# Binder design against a Chloroflexota ferredoxin-type protein

A phenylalanine in a target loop stood out at this site, with side chains from two helices of the starting binder gathered around it. The target was a 4Fe-4S ferredoxin-type domain-containing protein from Chloroflexota, and the binder was a helical minibinder of 94 residues.

Target sequence: MTSIVRGIYQINVYKELCKACGLCVAWCPQDVLAADAEGYPITPHLAQCINCKLCERHCPDFAIEVIPPEVEVADVQSILHAR

Starting binder: GPSPAEAERNLLEANRRVTDLLHRLMNGERADEVARNAERTVRDARGALEEFMRALQEQPASREQLRNFAFLQRAFARSIRQLYELIAELRRNQ

Co-folded model of the target and the binder:
Amino acid sequence: MTSIVRGIYQINVYKELCKACGLCVAWCPQDVLAADAEGYPITPHLAQCINCKLCERHCPDFAIEVIPPEVEVADVQSILHAR
Amino acid sequence: GPSPAEAERNLLEANRRVTDLLHRLMNGERADEVARNAERTVRDARGALEEFMRALQEQPASREQLRNFAFLQRAFARSIRQLYELIAELRRNQ
């Protein structure tokens, strides 16, 4: 059984841990992240995320994570039914 | 026992203590000194996580509360892993 991961990665920020340092924004190679007026990360270009984890790895306060999209069973079932 | 909000705040404090140890190592404190504090600090944070989980199980939990728990559980796992990896790395270089 082969899964195909489809969809948009999710980026969660937990503001109570975040110190608004800007490292996640600076490290993102796909310009997914930007800082709001207070310096907290926001995701104006979320669909560009490639799950590289650089934002997670460079956050010294562990306040940001990238979550894979759900594996869509219908996509897998569509492939199986095409046989 | 604590409310879910109280348990969440306790977990945030406990997690900050874990990340504080990591930052102290990164700032040059001796690995042996930080390691002596690590076991208790990690144990306390695990206890706070379990307490939060129990508080959420004993009453209807909002979707937001469940998301916060899942986030903090993952953040805690990452911080612990980095803490012990750095301790082990520094001890190999003694």

All structures and outcomes here were computed, and none was confirmed by experiment. Each round changed the binder, starting from the best design so far, and was judged against that design.

## Round 1: R74->L

Binder R74, on helix 3, formed a salt bridge with target E65. Where R74->L was made, predicted affinity fell steeply. The variant had no reliable placement on the target, plausibly because leucine cannot pair with a negative charge. Arginine stayed.

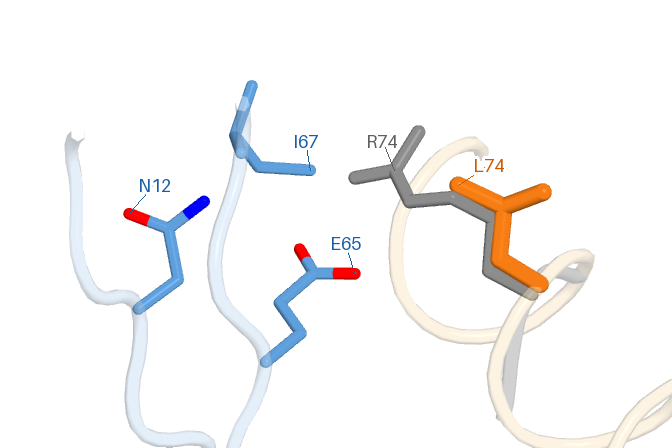
R74->L overlaid on the earlier pose, with the old side chain gray, the new one orange, and target N12, E65 and I67 blue. These views use one predicted model apiece and draw its polar contacts as dashes; the text goes by what most predictions agree on, which may be fewer bonds.

## Round 2: R74->S

The same arginine, partner to target E65, became a small polar serine. The consequence was greatly weakened predicted binding, with no dependable pose. Polarity alone apparently could not replace arginine's reach and charge, and the change was dropped.

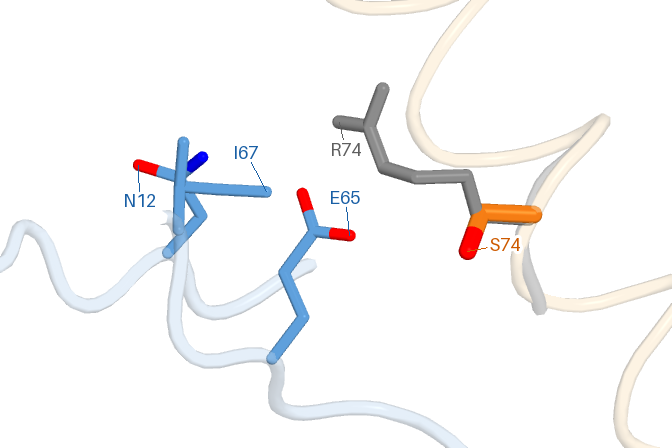
R74->S overlaid on the earlier pose, beside target N12, E65 and I67.

## Round 3: M53->R

Binder M53, on helix 2, had no consistent contact with the target. The M53->R change seemed to help predicted binding greatly and was carried forward. Arginine donated a hydrogen bond to the backbone of target L80, which methionine's side chain cannot do. This probably gave the binder an anchor near the target's C-terminus.

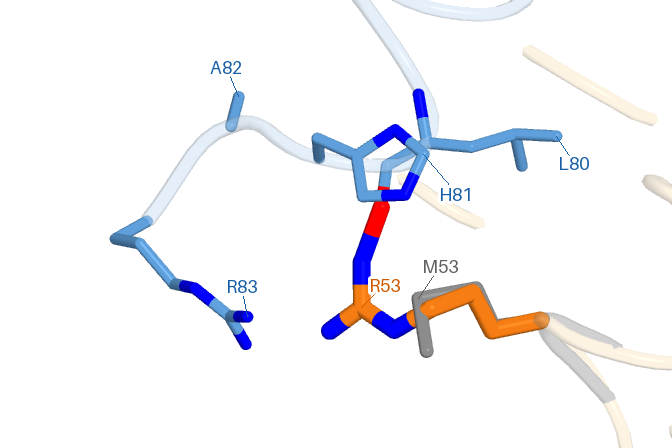
M53->R near target L80, H81, A82 and R83, with the old binder overlaid on the new pose.

## Round 4: R74->Y

Tyrosine replaced binder R74, the salt-bridge partner of target E65. Modelled affinity dropped sharply, and the change was discarded. No trustworthy pose emerged. Tyrosine is long and can form hydrogen bonds, but like leucine and serine it is neutral, which pointed to the missing charge.

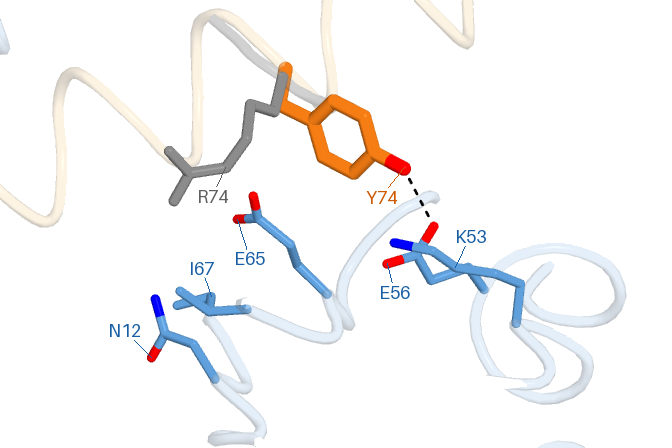
R74->Y with target N12, K53, E56, E65 and I67.

## Round 5: L72->Q

Binder L72, on helix 3, rested against target Y14. The result of L72->Q was much weaker predicted binding, so leucine remained. The binder's position became uncertain, perhaps because a polar amide covered the aromatic ring less well than a hydrocarbon did.

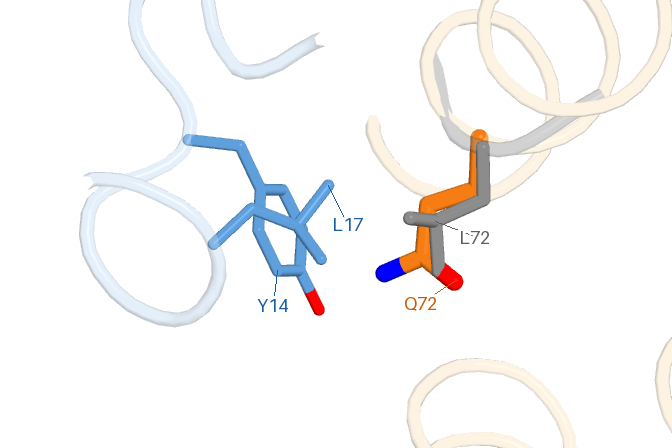
L72->Q overlaid on the earlier pose, near target Y14 and L17.

## Round 6: A75->I

Binder A75, on helix 3, only grazed target F62. The A75->I change seemed to hurt predicted binding badly and was set aside. The complex could not be modelled convincingly. A light contact need not mean spare room, and the branched isoleucine may have crowded the interface.

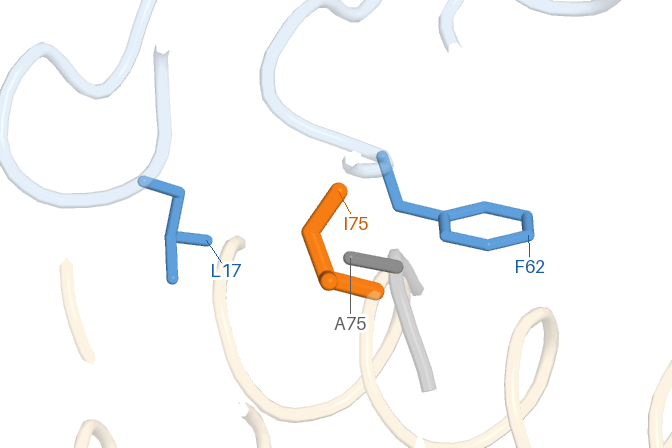
A75->I beside target L17 and F62.

## Round 7: F71->L

Binder F71, on helix 3, lay across target N12, Y14, A63, I64 and E65. With F71->L, computed affinity plunged, and phenylalanine was retained. The variant found no settled pose. Leucine is also hydrophobic, but it probably could not span this patch as a broad, flat ring did.

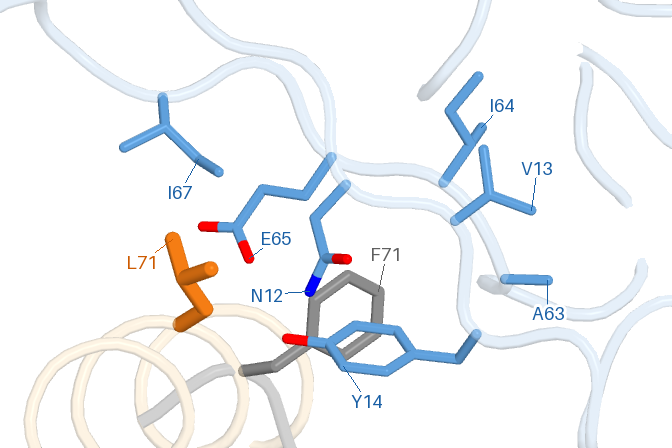
F71->L among target N12, Y14, A63, I64 and E65.

## Round 8: T19->I

Binder T19, on helix 1, leaned on target F62. The consequence of T19->I was strengthened predicted binding, and the change was kept. Isoleucine touched both target D61 and F62. Elsewhere, binder R16 gained a hydrogen bond to the backbone of target E16, while binder H23 stopped packing against target P60. Trading a hydroxyl for an ethyl group likely covered the target's ring better while preserving threonine's branched shape.

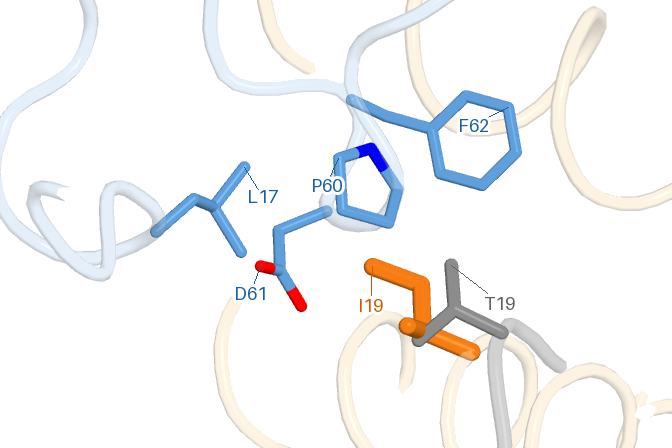
T19->I with target L17, P60, D61 and F62.

## Round 9: L22->A

Binder L22, a turn further along helix 1, also met target F62. Shortening it to alanine appeared to do great harm to predicted binding, so leucine stayed. Alanine made no lasting target contact. Binder R16 also lost its backbone hydrogen bond, and binder R78 lost its packing and salt bridge with target E56, suggesting that L22 helped seat the wider interface.

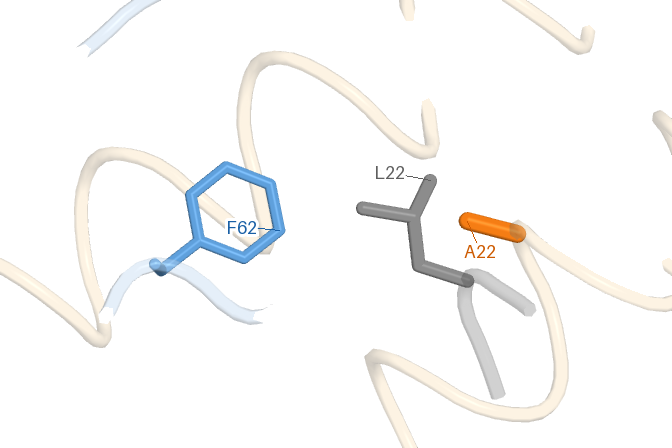
L22->A beside target F62.

## Round 10: L56->Q and Q82->G

Binder L56, on helix 2, contacted target L80, and binder Q82, on helix 3, contacted target F62. Where L56->Q and Q82->G were made together, predicted affinity fell far, and neither was kept. No clear pose remained. Glutamine may have spoiled a nonpolar contact, or glycine may have removed packing and loosened its helix, but the effects could not be separated.

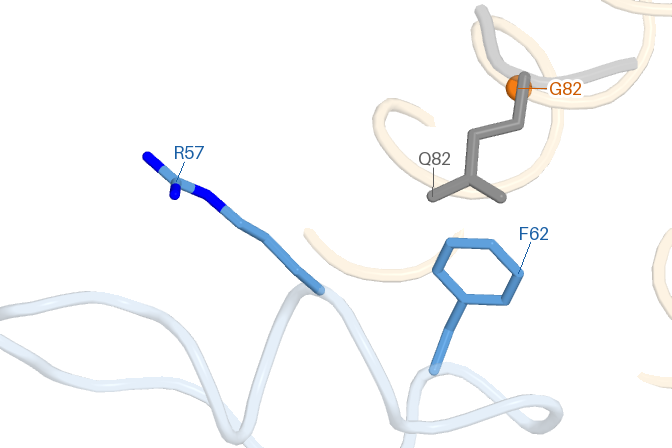
Q82->G near target R57 and F62.

## Round 11: F71->L

Leucine again replaced binder F71, the ring lying over the patch around target Y14 and I64, this time in a design carrying I19. The outcome was far weaker modelled binding, and the change was rejected. The pose was again unreliable, so the gain on helix 1 apparently could not make up for the ring.

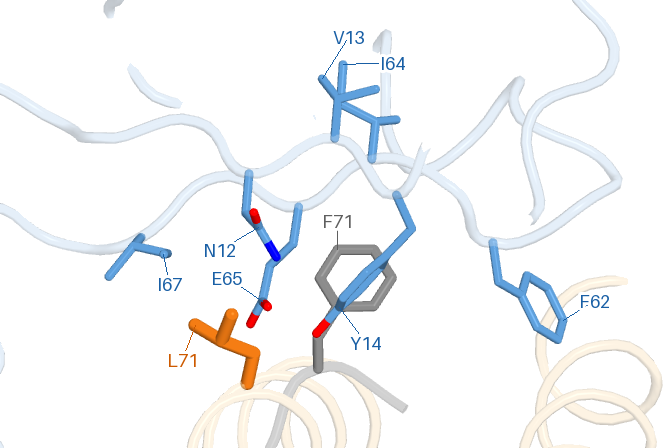
F71->L among target N12, Y14, F62, I64 and E65.

## Round 12: R53->F

Binder R53 formed a hydrogen bond to the backbone of target L80 but sat near the like charge of target R83. The R53->F change seemed to hurt predicted binding, and arginine was retained. Phenylalanine lay against target L80 and R83, while binder R78 lost its contacts with target E56. New packing and relief from repulsion were probably worth less than the polar interactions given up.

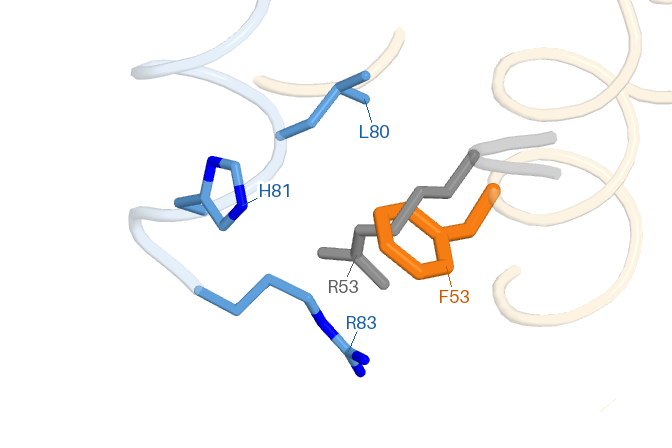
R53->F with target L80, H81 and R83.

## Round 13: R16->Y and A75->G

Binder R16, on helix 1, bonded to the backbone of target E16, and binder A75 lightly brushed target F62. With R16->Y and A75->G, expected affinity dropped steeply, and both were discarded. The binder could not be placed with any certainty. Loss of the hydrogen bond, glycine's flexibility within a helix, or both could have been responsible.

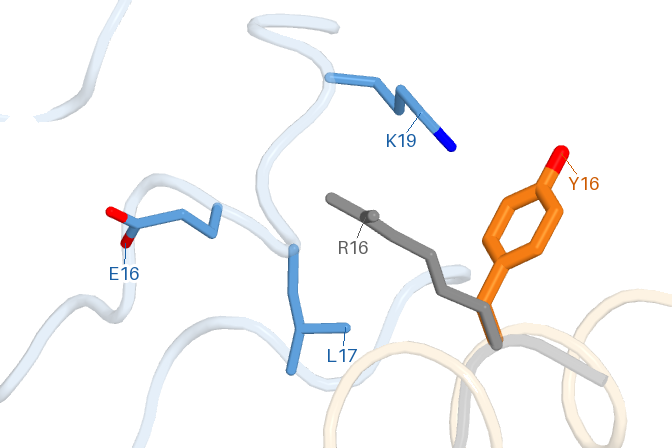
R16->Y overlaid on the earlier pose, near target E16, L17 and K19.

## Round 14: R53->K and L72->F

Binder R53 reached the backbone of target L80, and binder L72 sat against target Y14. The consequence of R53->K with L72->F was severely weakened predicted binding, so neither went forward. No credible pose emerged, although each change preserved its chemical class. Lysine might have missed the hydrogen bond, or phenylalanine might have been too bulky, but neither was tested alone.

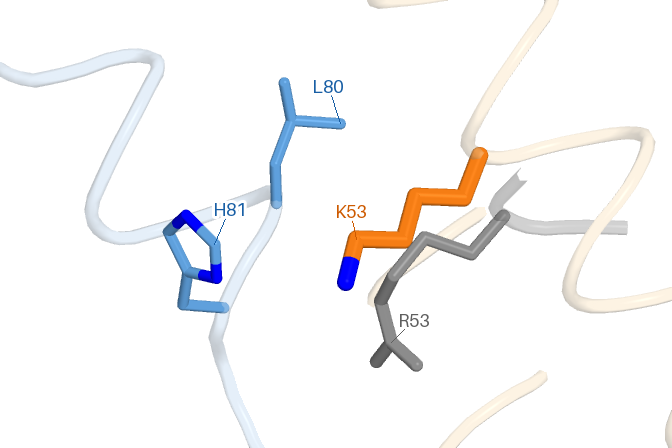
R53->K beside target L80 and H81.

## Round 15: L66->V

Binder L66, on helix 3, nestled against target V76, I79 and L80. The L66->V change seemed to do little to predicted binding and was not adopted. Valine reached only target V76, and binder R78 no longer packed against target E56. The contacts did not explain why these losses were tolerated.

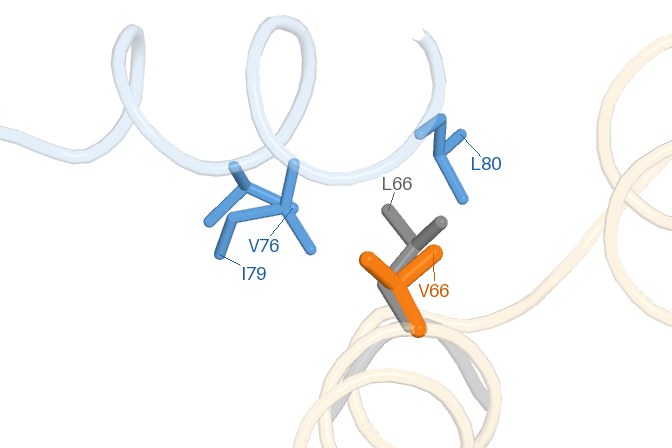
L66->V with target V76, I79 and L80.

## Round 16: N15->M and Q82->R

Binder N15, on helix 1, had no regular target partner, while binder Q82 touched target F62. Where N15->M and Q82->R were made, predicted affinity climbed, and both were kept. Methionine only skimmed target L17. Arginine maintained the contact with target F62 and added a hydrogen bond to the backbone of target R57. That bond offered a plausible explanation, but neither change could be credited alone.

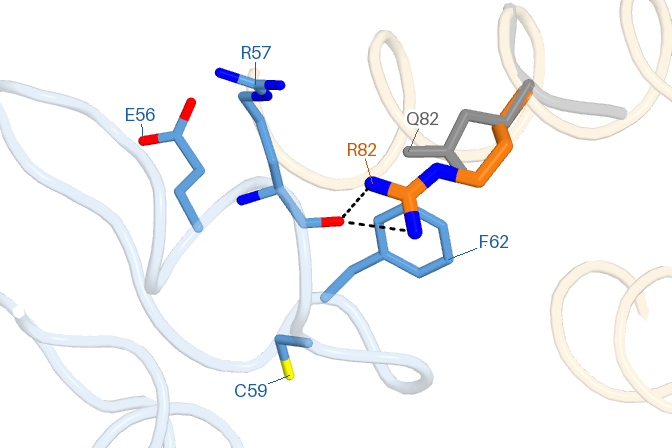
Q82->R near target E56, R57, C59 and F62.

## Round 17: L56->I

Binder L56 lay against target L80. The result of L56->I was essentially preserved predicted binding, and the best design so far stood. Isoleucine had no persistent target contact, and binder L66 lost touch with target I79 and L80. As in round 15, this suggested that the exact packing on that target helix mattered relatively little.

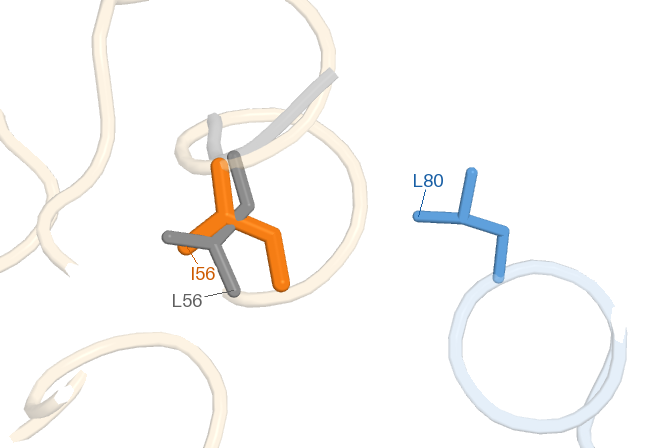
L56->I beside target L80.

## What this target wants from a binder

The best design overall combined N15->M, T19->I, M53->R and Q82->R, and was predicted to bind far better than the starting one.

Final binder: GPSPAEAERNLLEAMRRVIDLLHRLMNGERADEVARNAERTVRDARGALEEFRRALQEQPASREQLRNFAFLQRAFARSIRRLYELIAELRRNQ

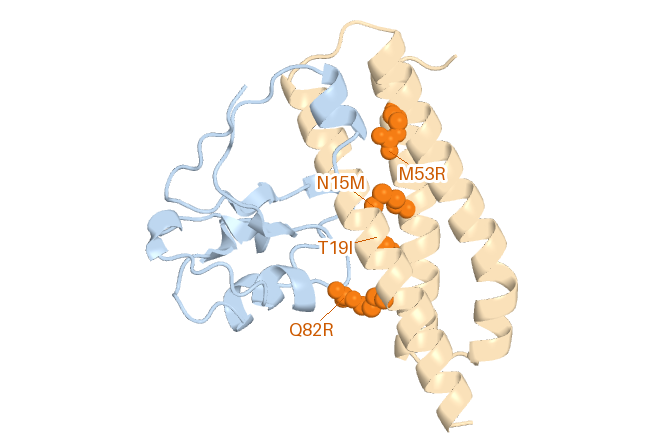
The final complex, with the target pale blue, the binder pale orange, and side chains that differ from the start as orange spheres.

The predictions favored a closely fitted hydrophobic surface over target F62 and Y14. On the binder, this meant isoleucine at 19, leucine at 22 and a small alanine at 75 around the former, with phenylalanine at 71 and leucine at 72 against the latter. They also favored arginine at binder position 74, opposite target E65, and at 53, within reach of the backbone of target L80. Binder M15 and R82 were favored as a pair.

The predictions argued against removing the charge at binder position 74, shrinking 22 or 71, making 72 polar, enlarging 75, or placing phenylalanine at 53. Glycine at 75 or 82 fared poorly too, though only ever alongside another change. Binder positions 56 and 66 were more forgiving, each accepting a similar aliphatic side chain with little predicted effect.